The target is a nuclear transport factor 2 family protein from Pseudomonas.

Target sequence: MITKRALSLCALMLVSTTFTAHAENIDNKQLVLDFTHLAFEKKHLREAFDRYIAPDYIQHNPQAPDGAEAALQFLEGFQRQFPQASYDIQRIASDGNLVFLHVHARTTPDDRGMAVVDIFRLDNGRIVEHWDVIQPVPEQSVSKHPMF

Starting minibinder sequence: MKKTEADLHRDRKEAFAAALEEYQAAVAGSEELMAMYRKMKAGFEKVKDDPSALKLFVFHLML

Predicted starting complex, target first:
């Protein structure tokens, strides 16, 4: 009597554990990579935003507003004015729901550009919050190693 | 032909000004977004004639 009930409870617990583990295997790094590829390499901004950006996403960049539509309207204009802009991902890491990208960004091939760290918070497979940090790529460096 | 730093600054300034004009037109129907436009415009006006500051400003808005 107890043995059959114990086995059923264990099977239920195992199924629950497996289900929880599958839910926790969402690859936020891959989601961010897919977003940046579509948005900045393919330059299909509206599709990228519709798929990956929360409409009410929170922007911490002091130069930019909150919200997906405001960002999209500006970024579409930006890409028209800088058609050769590039977003070259050097490194990616995650910590819980945060994804960190180390990027070499340039407006044209002639521009030394910027080192950028983009930080995205993911919630249920969507970008809901963004921060960034930037540093100029200098003409001269004390380090014998490149910034990237 | 390789662009000089002066050429890059001029191009950056002109392109960003054009992007701001497009943004203003796109958001004209929203007071909230127009308020954000005014902050972006004011920031641009402060830095547009300083090559290093303009470069930082433009790259912040690349994403």
């Amino acid at each position: 009597m107890i043995t059959k009930r114990a086995l059923s409870l264990c099977a239920l617990m195992l199924v629950s554990t497996t289900f929880t583990a599958h839910a926790e295997n969402i690859d936020n790094k891959q989601l961010v990579l897919d977003f940046t590829h579509l948005a900045f390499e393919k330059k299909h901004l509206r599709e990228a935003f519709d798929r990956y950006i929360a409409p009410d996403y929170i922007q911490h960049n002091p130069q930019a507003p909150d919200g997906a539509e405001a960002a999209l309207q500006f970024l579409e204009g930006f890409q028209r004015q800088f058609p050769q802009a590039s977003y070259d991902i050097q490194r990616i890491a995650s910590d819980g729901n945060l994804v960190f990208l180390h990027v070499h960004a340039r407006t044209t091939p002639d521009d030394r550009g910027m080192a950028v760290v983009d930080i995205f918070r993911l919630d249920n497979g969507r970008i809901v919050e963004h921060w960034d940090v930037i540093q100029p790529v200098p003409e001269q460096s004390v380090s014998k190693h490149p910034m990237f | 032909m390789k662009k000089t730093e002066a050429d890059l600054h001029r191009d950056r300034k002109e392109a960003f000004a054009a992007a701001l004009e497009e943004y203003q037109a796109a958001v004209a129907g929203s007071e909230e977004l127009m308020a954000m436009y005014r902050k972006m415009k004011a920031g641009f006006e402060k830095v547009k004639d300083d090559p290093s500051a303009l470069k930082l400003f433009v790259f912040h808005l690349m994403l």

All structures and binding outcomes here are computed predictions, not laboratory measurements.

## Mutant 1: A15N

Set against the starting design, A15N has a large advantage in predicted binding. In the binder's first helix, A15 rests against target Q81 and F82. Asparagine keeps both contacts and adds a hydrogen bond to the Q81 backbone, which probably helps fix the helix in place. At the binder's C-terminus, M62 also gains contact with target A85, and L63 with target L75. This mutant becomes the running best.

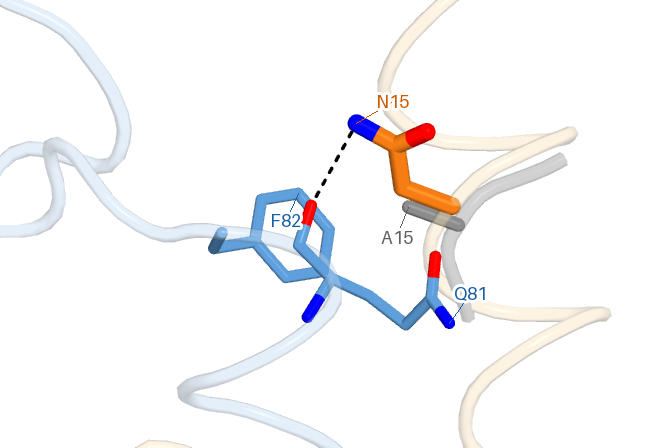
A15N beside target Q81 and F82, with the old side chain in gray, the new one in orange and target residues in blue. Throughout, dashed lines are the polar contacts of just the one model drawn; some don't hold up in repeat predictions, and the text doesn't count them.

## Mutant 2: Y23F

The Y23F mutant is built from the running best and is predicted to be the stronger binder. Either ring, projecting from the first helix, lies against target Q73 and F74. Elsewhere, binder M40 gains packing with target P65, and binder H60 a hydrogen bond to target Q63. Removing the hydroxyl may let the ring settle without the cost of burying a polar group. Y23F is carried forward.

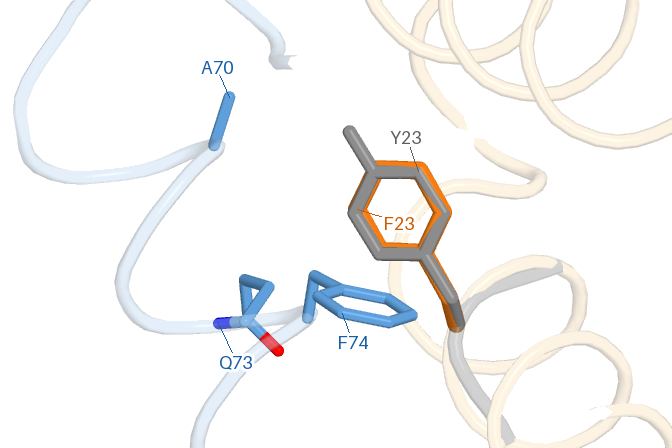
Y23F with target A70, Q73 and F74.

## Mutant 3: N15G

The binder is changed by N15G, and predicted binding is impaired. Glycine loses the hydrogen bond to the backbone of target Q81 and only grazes Q81 and F82. Along the same helix, binder F16 and A19 lose contact with these residues too. The missing side chain is the likely cause, perhaps compounded by glycine's tendency to loosen helices. N15 stays.

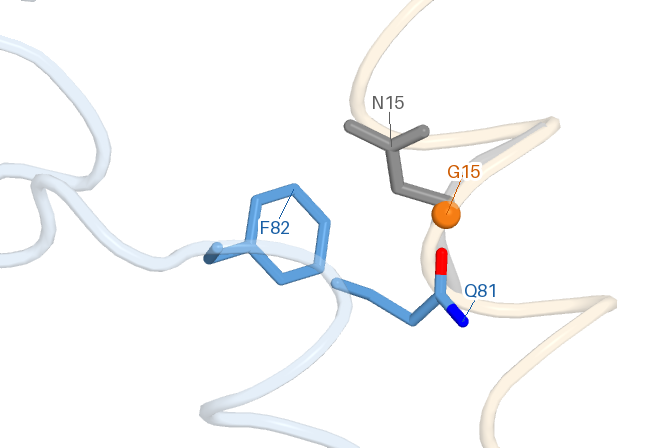
N15G with target Q81 and F82.

## Mutant 4: F57E

In modelled binding, F57E underperforms the running best. F57, in the binder's third helix, lies against target Q63, which glutamate scarcely reaches. A broad ring presumably covers the glutamine better than a flexible, charged side chain that prefers water. Binder V58 gains contact with target F82, but that does not make up the difference, and F57 is kept.

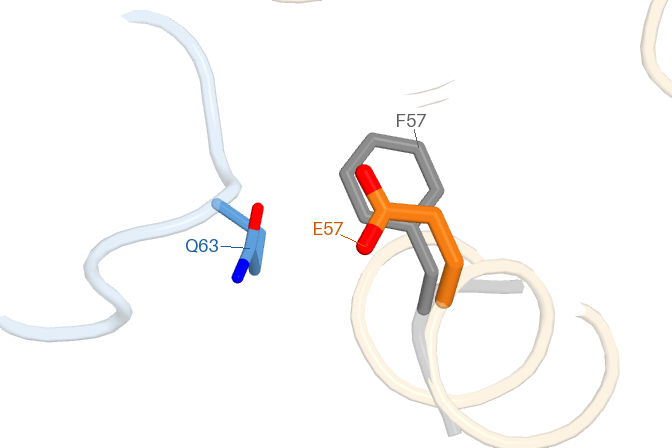
F57E with target Q63.

## Mutant 5: L33K

With L33K, binding is expected to increase relative to the running best. L33, in the second helix, contacts target A70. Lysine preserves that contact and adds a hydrogen bond to target Q73, so a long hydrocarbon stem with a polar tip appears to suit this spot. Hydrogen bonds also form from the backbone of binder A26 to Q73 and from binder H60 to target D132. L33K joins the running best.

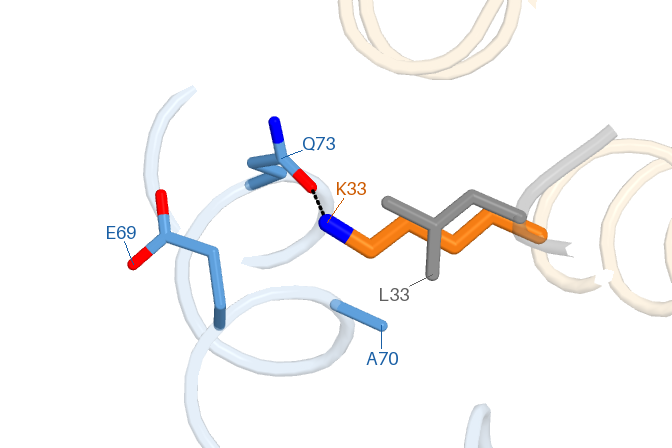
L33K with target E69, A70 and Q73.

## Mutant 6: F23R

Under F23R, predicted binding is far worse. In the running best, binder F23 now nestles among target P65, A70, Q73 and F74. The arginine mutant cannot be placed reliably on the target, so there are no new contacts to interpret. A reasonable inference is that this largely nonpolar patch cannot accommodate a charge in place of the ring. F23 stays.

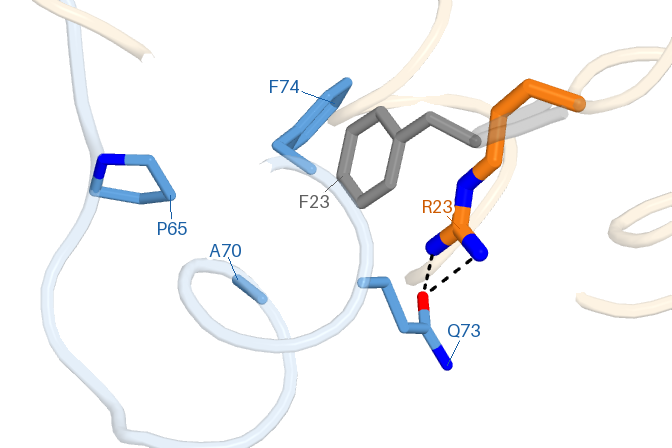
F23R with target P65, A70, Q73 and F74.

## Mutant 7: R12K, K33A and M40I

Comparing R12K, K33A and M40I together with the running best gives the running best a large predicted advantage. In the first helix, K12 keeps arginine's salt bridge to target D111. In the second, A33 loses the hydrogen bond to target Q73 and hardly meets A70, while I40 gives up target P65 and only brushes F74. Binder A26 also parts from Q73. The shortened second-helix side chains look the likelier culprits, but their effects cannot be separated from that of R12K. None is kept.

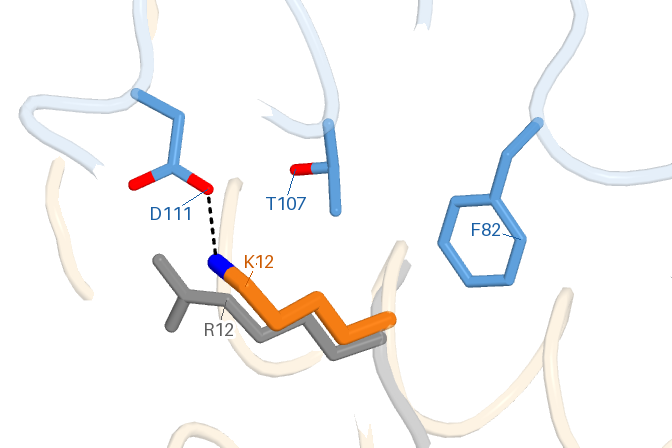
R12K with target F82, T107 and D111.

## Mutant 8: V27R

Built from the running best, V27R is predicted to be a much weaker binder. V27, in the first helix, sits against target Q73, whereas arginine finds no lasting partner. Other first-helix contacts disappear, including binder F23 with target P65 and binder E22 with target G77. The long, charged side chain may disturb how the helix lies on the target. V27 is retained.

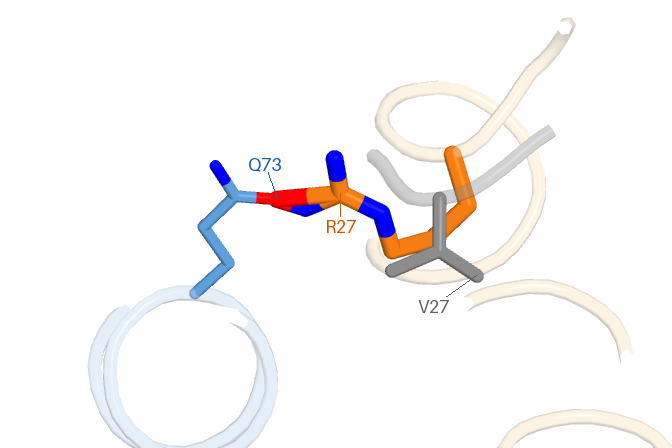
V27R with target Q73.

## Mutant 9: M36Q

Changing the binder by M36Q has no net effect on predicted binding. M36, in the second helix, leans on target loop residues P65 and D66. Glutamine, of similar length, does the same and adds a hydrogen bond to the D66 backbone. That bond may only repay the cost of taking the amide out of water. The running best keeps M36.

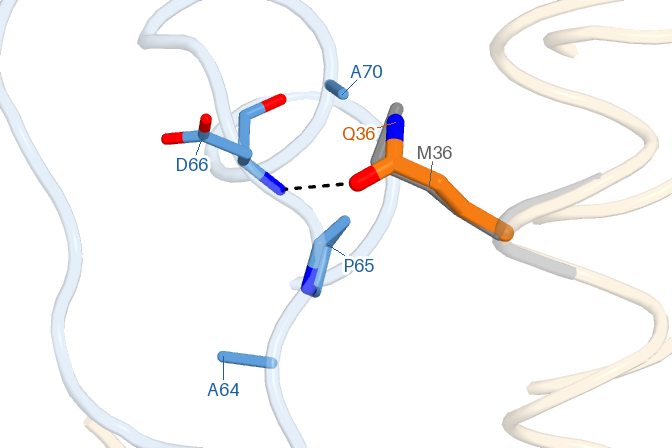
M36Q with target A64, P65, D66 and A70.

## Mutant 10: F23V

The computed binding of F23V falls far short of the running best. Valine still touches target F74 but loses the ring's contacts with P65, A70 and Q73. Along the first helix, binder F16 also comes away from target F78 and F82. Hydrophobicity alone seems insufficient here, since a short, branched side chain cannot span the patch. The mutation is dropped.

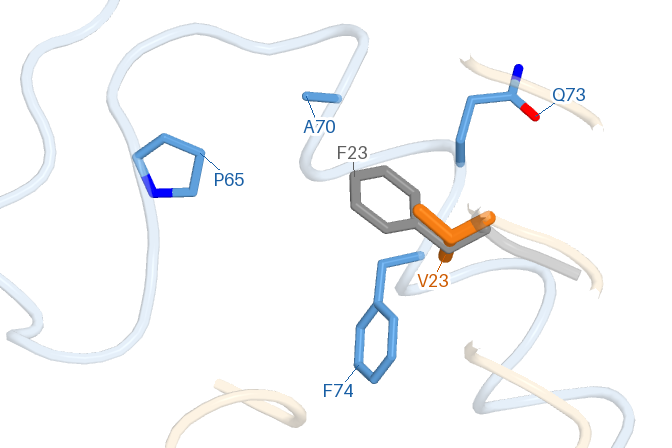
F23V with target P65, A70, Q73 and F74.

## Mutant 11: L61F

With L61F, binding is expected to stay level with the running best. In the third helix, L61 contacts target Q63, A64 and F74. Phenylalanine trades A64 for target F78, while binder H60 loses its hydrogen bond to target D132. There appears to be room for a ring but little to gain from one, and L61 stays.

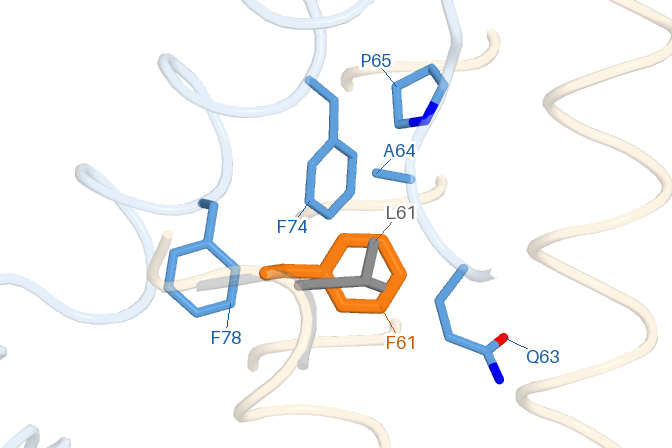
L61F with target Q63, A64, P65, F74 and F78.

## Mutant 12: F23Y

Under F23Y, which restores the starting residue, modelled binding is worse. Tyrosine holds on to target Q73 and F74 but not P65 or A70. Q73 also loses its hydrogen bond to the backbone of binder A26 and its packing with binder V27. As the earlier Y23F mutant suggests, the hydroxyl seems to fit poorly here, though keeping a ring may limit the damage. F23 remains.

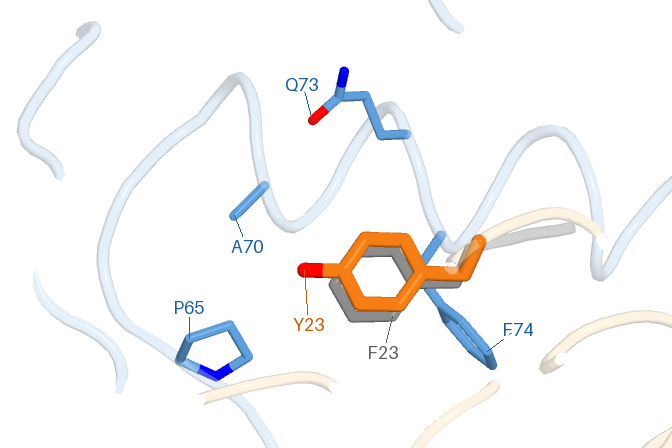
F23Y with target P65, A70, Q73 and F74.

## Mutant 13: F23I

Between F23I and the running best, the predicted advantage lies heavily with the running best. Like valine, isoleucine reaches target F74 but misses P65, A70 and Q73, and binder F16 again loses target F78 and F82. Being a little larger than valine does not restore those contacts, which points to a need for the ring's reach and flat shape. F23I is set aside.

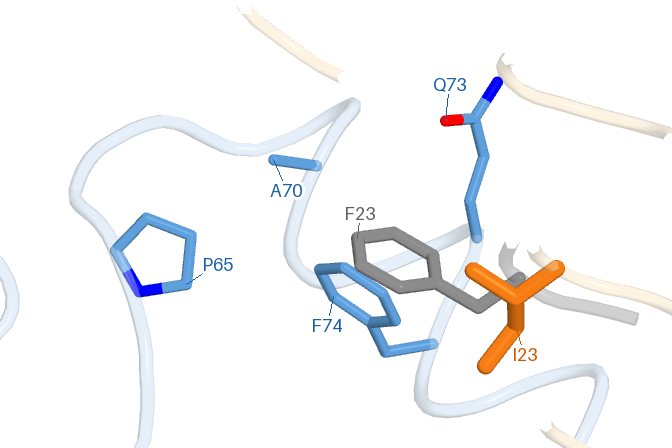
F23I with target P65, A70, Q73 and F74.

## Mutant 14: E22L

The E22L mutant, made from the running best, is predicted to bind neither more strongly nor more weakly. In the first helix, E22 touches target G77, forms a salt bridge with R80 and hydrogen bonds to Q81. Leucine gives up the polar bonds and simply lies against G77 and Q81. Those bonds may be worth little in competition with water, or nonpolar packing may replace them. E22 is kept.

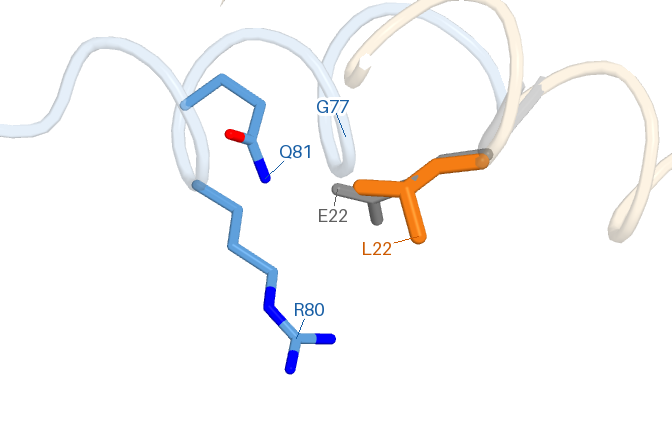
E22L with target G77, R80 and Q81.

## Mutant 15: M1R

The binder is altered by M1R, with no net effect on computed binding. At the tip of the N-terminal loop, methionine only skims target D110, and arginine makes no persistent contact. An opposite charge nearby does not produce a salt bridge, perhaps because the chain end is too mobile. M1 stays.

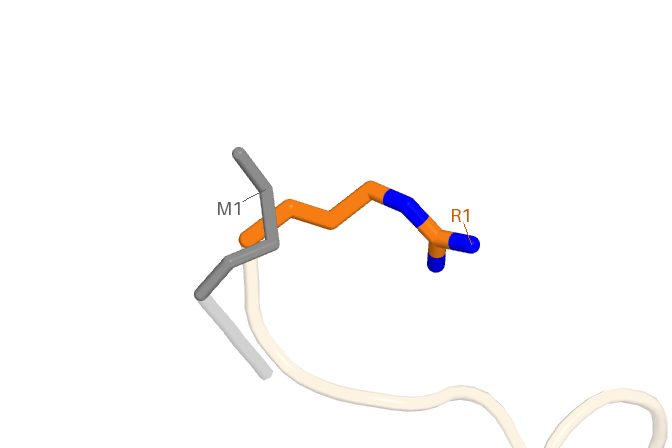
M1R, with no target residue near enough to be drawn.

## Mutant 16: K3H

The predicted binding of K3H parallels the running best. K3, also in the N-terminal loop, rests on target D110 and hydrogen bonds to it through the backbone. Histidine keeps both interactions and adds a side-chain hydrogen bond to D110. However, target D111 loses its salt bridge with binder K55 and its packing with binder F59, so gains and losses may cancel. K3 is retained.

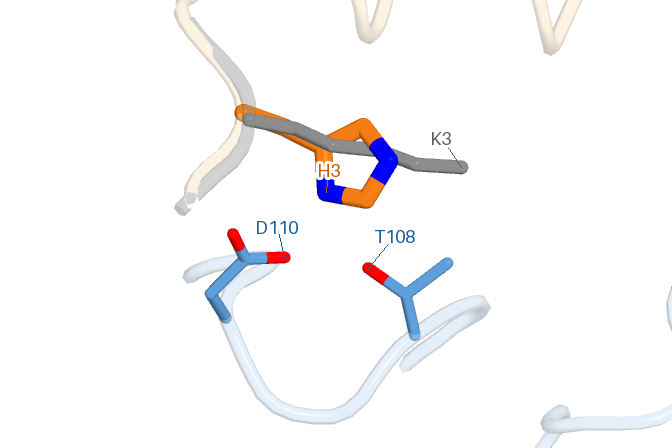
K3H with target T108 and D110.

## Mutant 17: L61G

Once L61G is introduced, binding is expected to remain level with the running best. Leucine's packing against target Q63, A64 and F74 gives way to glancing contact with F74, L75 and F78, and binder H60 loses its hydrogen bond to target D132. The contacts do not explain the tie. Taken with L61F, it suggests that this side chain contributes little. L61 stays.

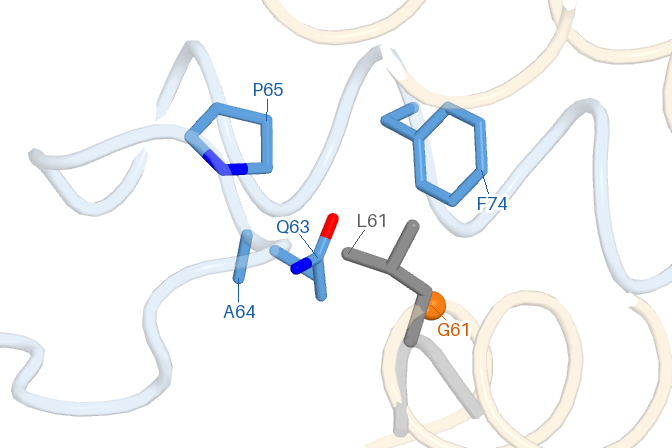
L61G with target Q63, A64, P65 and F74.

## Mutant 18: F16L, G43E and H60Q

Under F16L, G43E and H60Q together, predicted binding is better. In the first helix, L16 keeps target F74 but gives up F78 and F82, while binder V58 picks up F82. In the second, E43 just reaches target Q63, where glycine has no stable contact. In the third, Q60 retains the backbone hydrogen bond to target N61 and the packing with Q63 and I134, but loses histidine's packing with N61 and its bond to D132.

These contacts do not account for the gain. Replacing glycine may steady the second helix, but no mutation is tested alone, so none can take the credit. All three are carried forward.

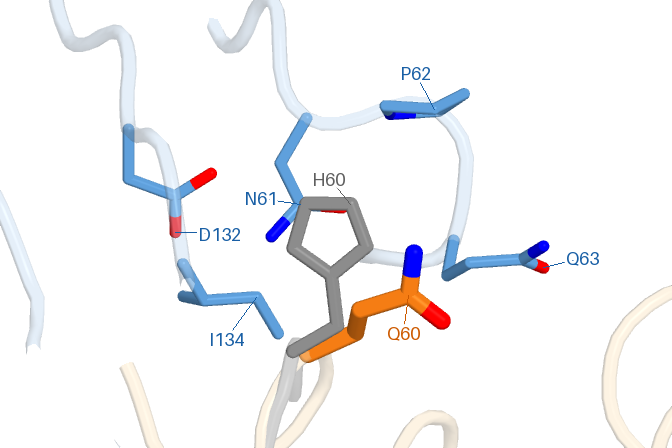
H60Q with target N61, P62, Q63, D132 and I134.

## The best design

The best design overall carries A15N, F16L, Y23F, L33K, G43E and H60Q. It is predicted to bind far better than the start, and its interface is modelled with confidence.

Final sequence: MKKTEADLHRDRKENLAAALEEFQAAVAGSEEKMAMYRKMKAEFEKVKDDPSALKLFVFQLML

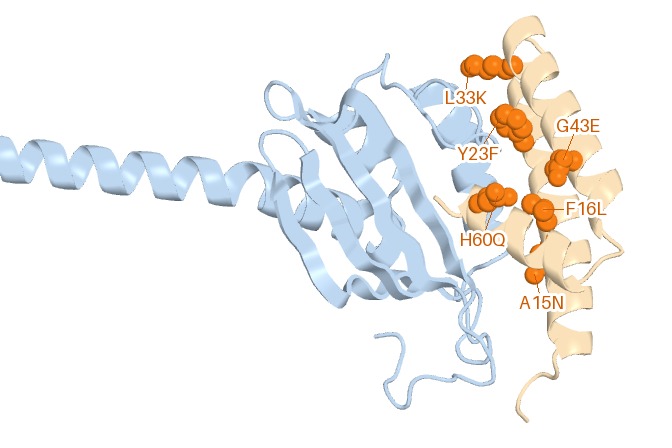
The whole final complex, with the target in pale blue, the binder in pale orange and side chains that differ from the start as orange spheres.

## What this target wants from a binder

The predictions favor a binder that fits closely along the target helix carrying A70, Q73, F74 and Q81. The clearest preference is for phenylalanine at binder position 23, against target P65, Q73 and F74. Tyrosine does worse there, and valine, isoleucine and arginine do far worse. Two other binder positions favor side chains that both pack and hydrogen bond: asparagine at 15, reaching the backbone of target Q81, and lysine at 33, reaching target Q73.

The predictions also favor compact valine over arginine at binder position 27, and phenylalanine over glutamate at 57, beside target Q63. They argue against alanine or glycine at 15 and against combining R12K, K33A and M40I. Binder L16, E43 and Q60 are supported only as a set.

In the final model, binder F59, M62 and L63 lay hydrophobic side chains against the target's strands and nearby residues, while binder E5 pairs with target R112, and binder R12 and K55 with target D111. No mutant tests these individually, so preserving them is a precaution. Binder positions 1, 3, 22, 36 and 61 tolerate the substitutions tried, and extra hydrogen bonds at 3 and 36 bring no predicted gain.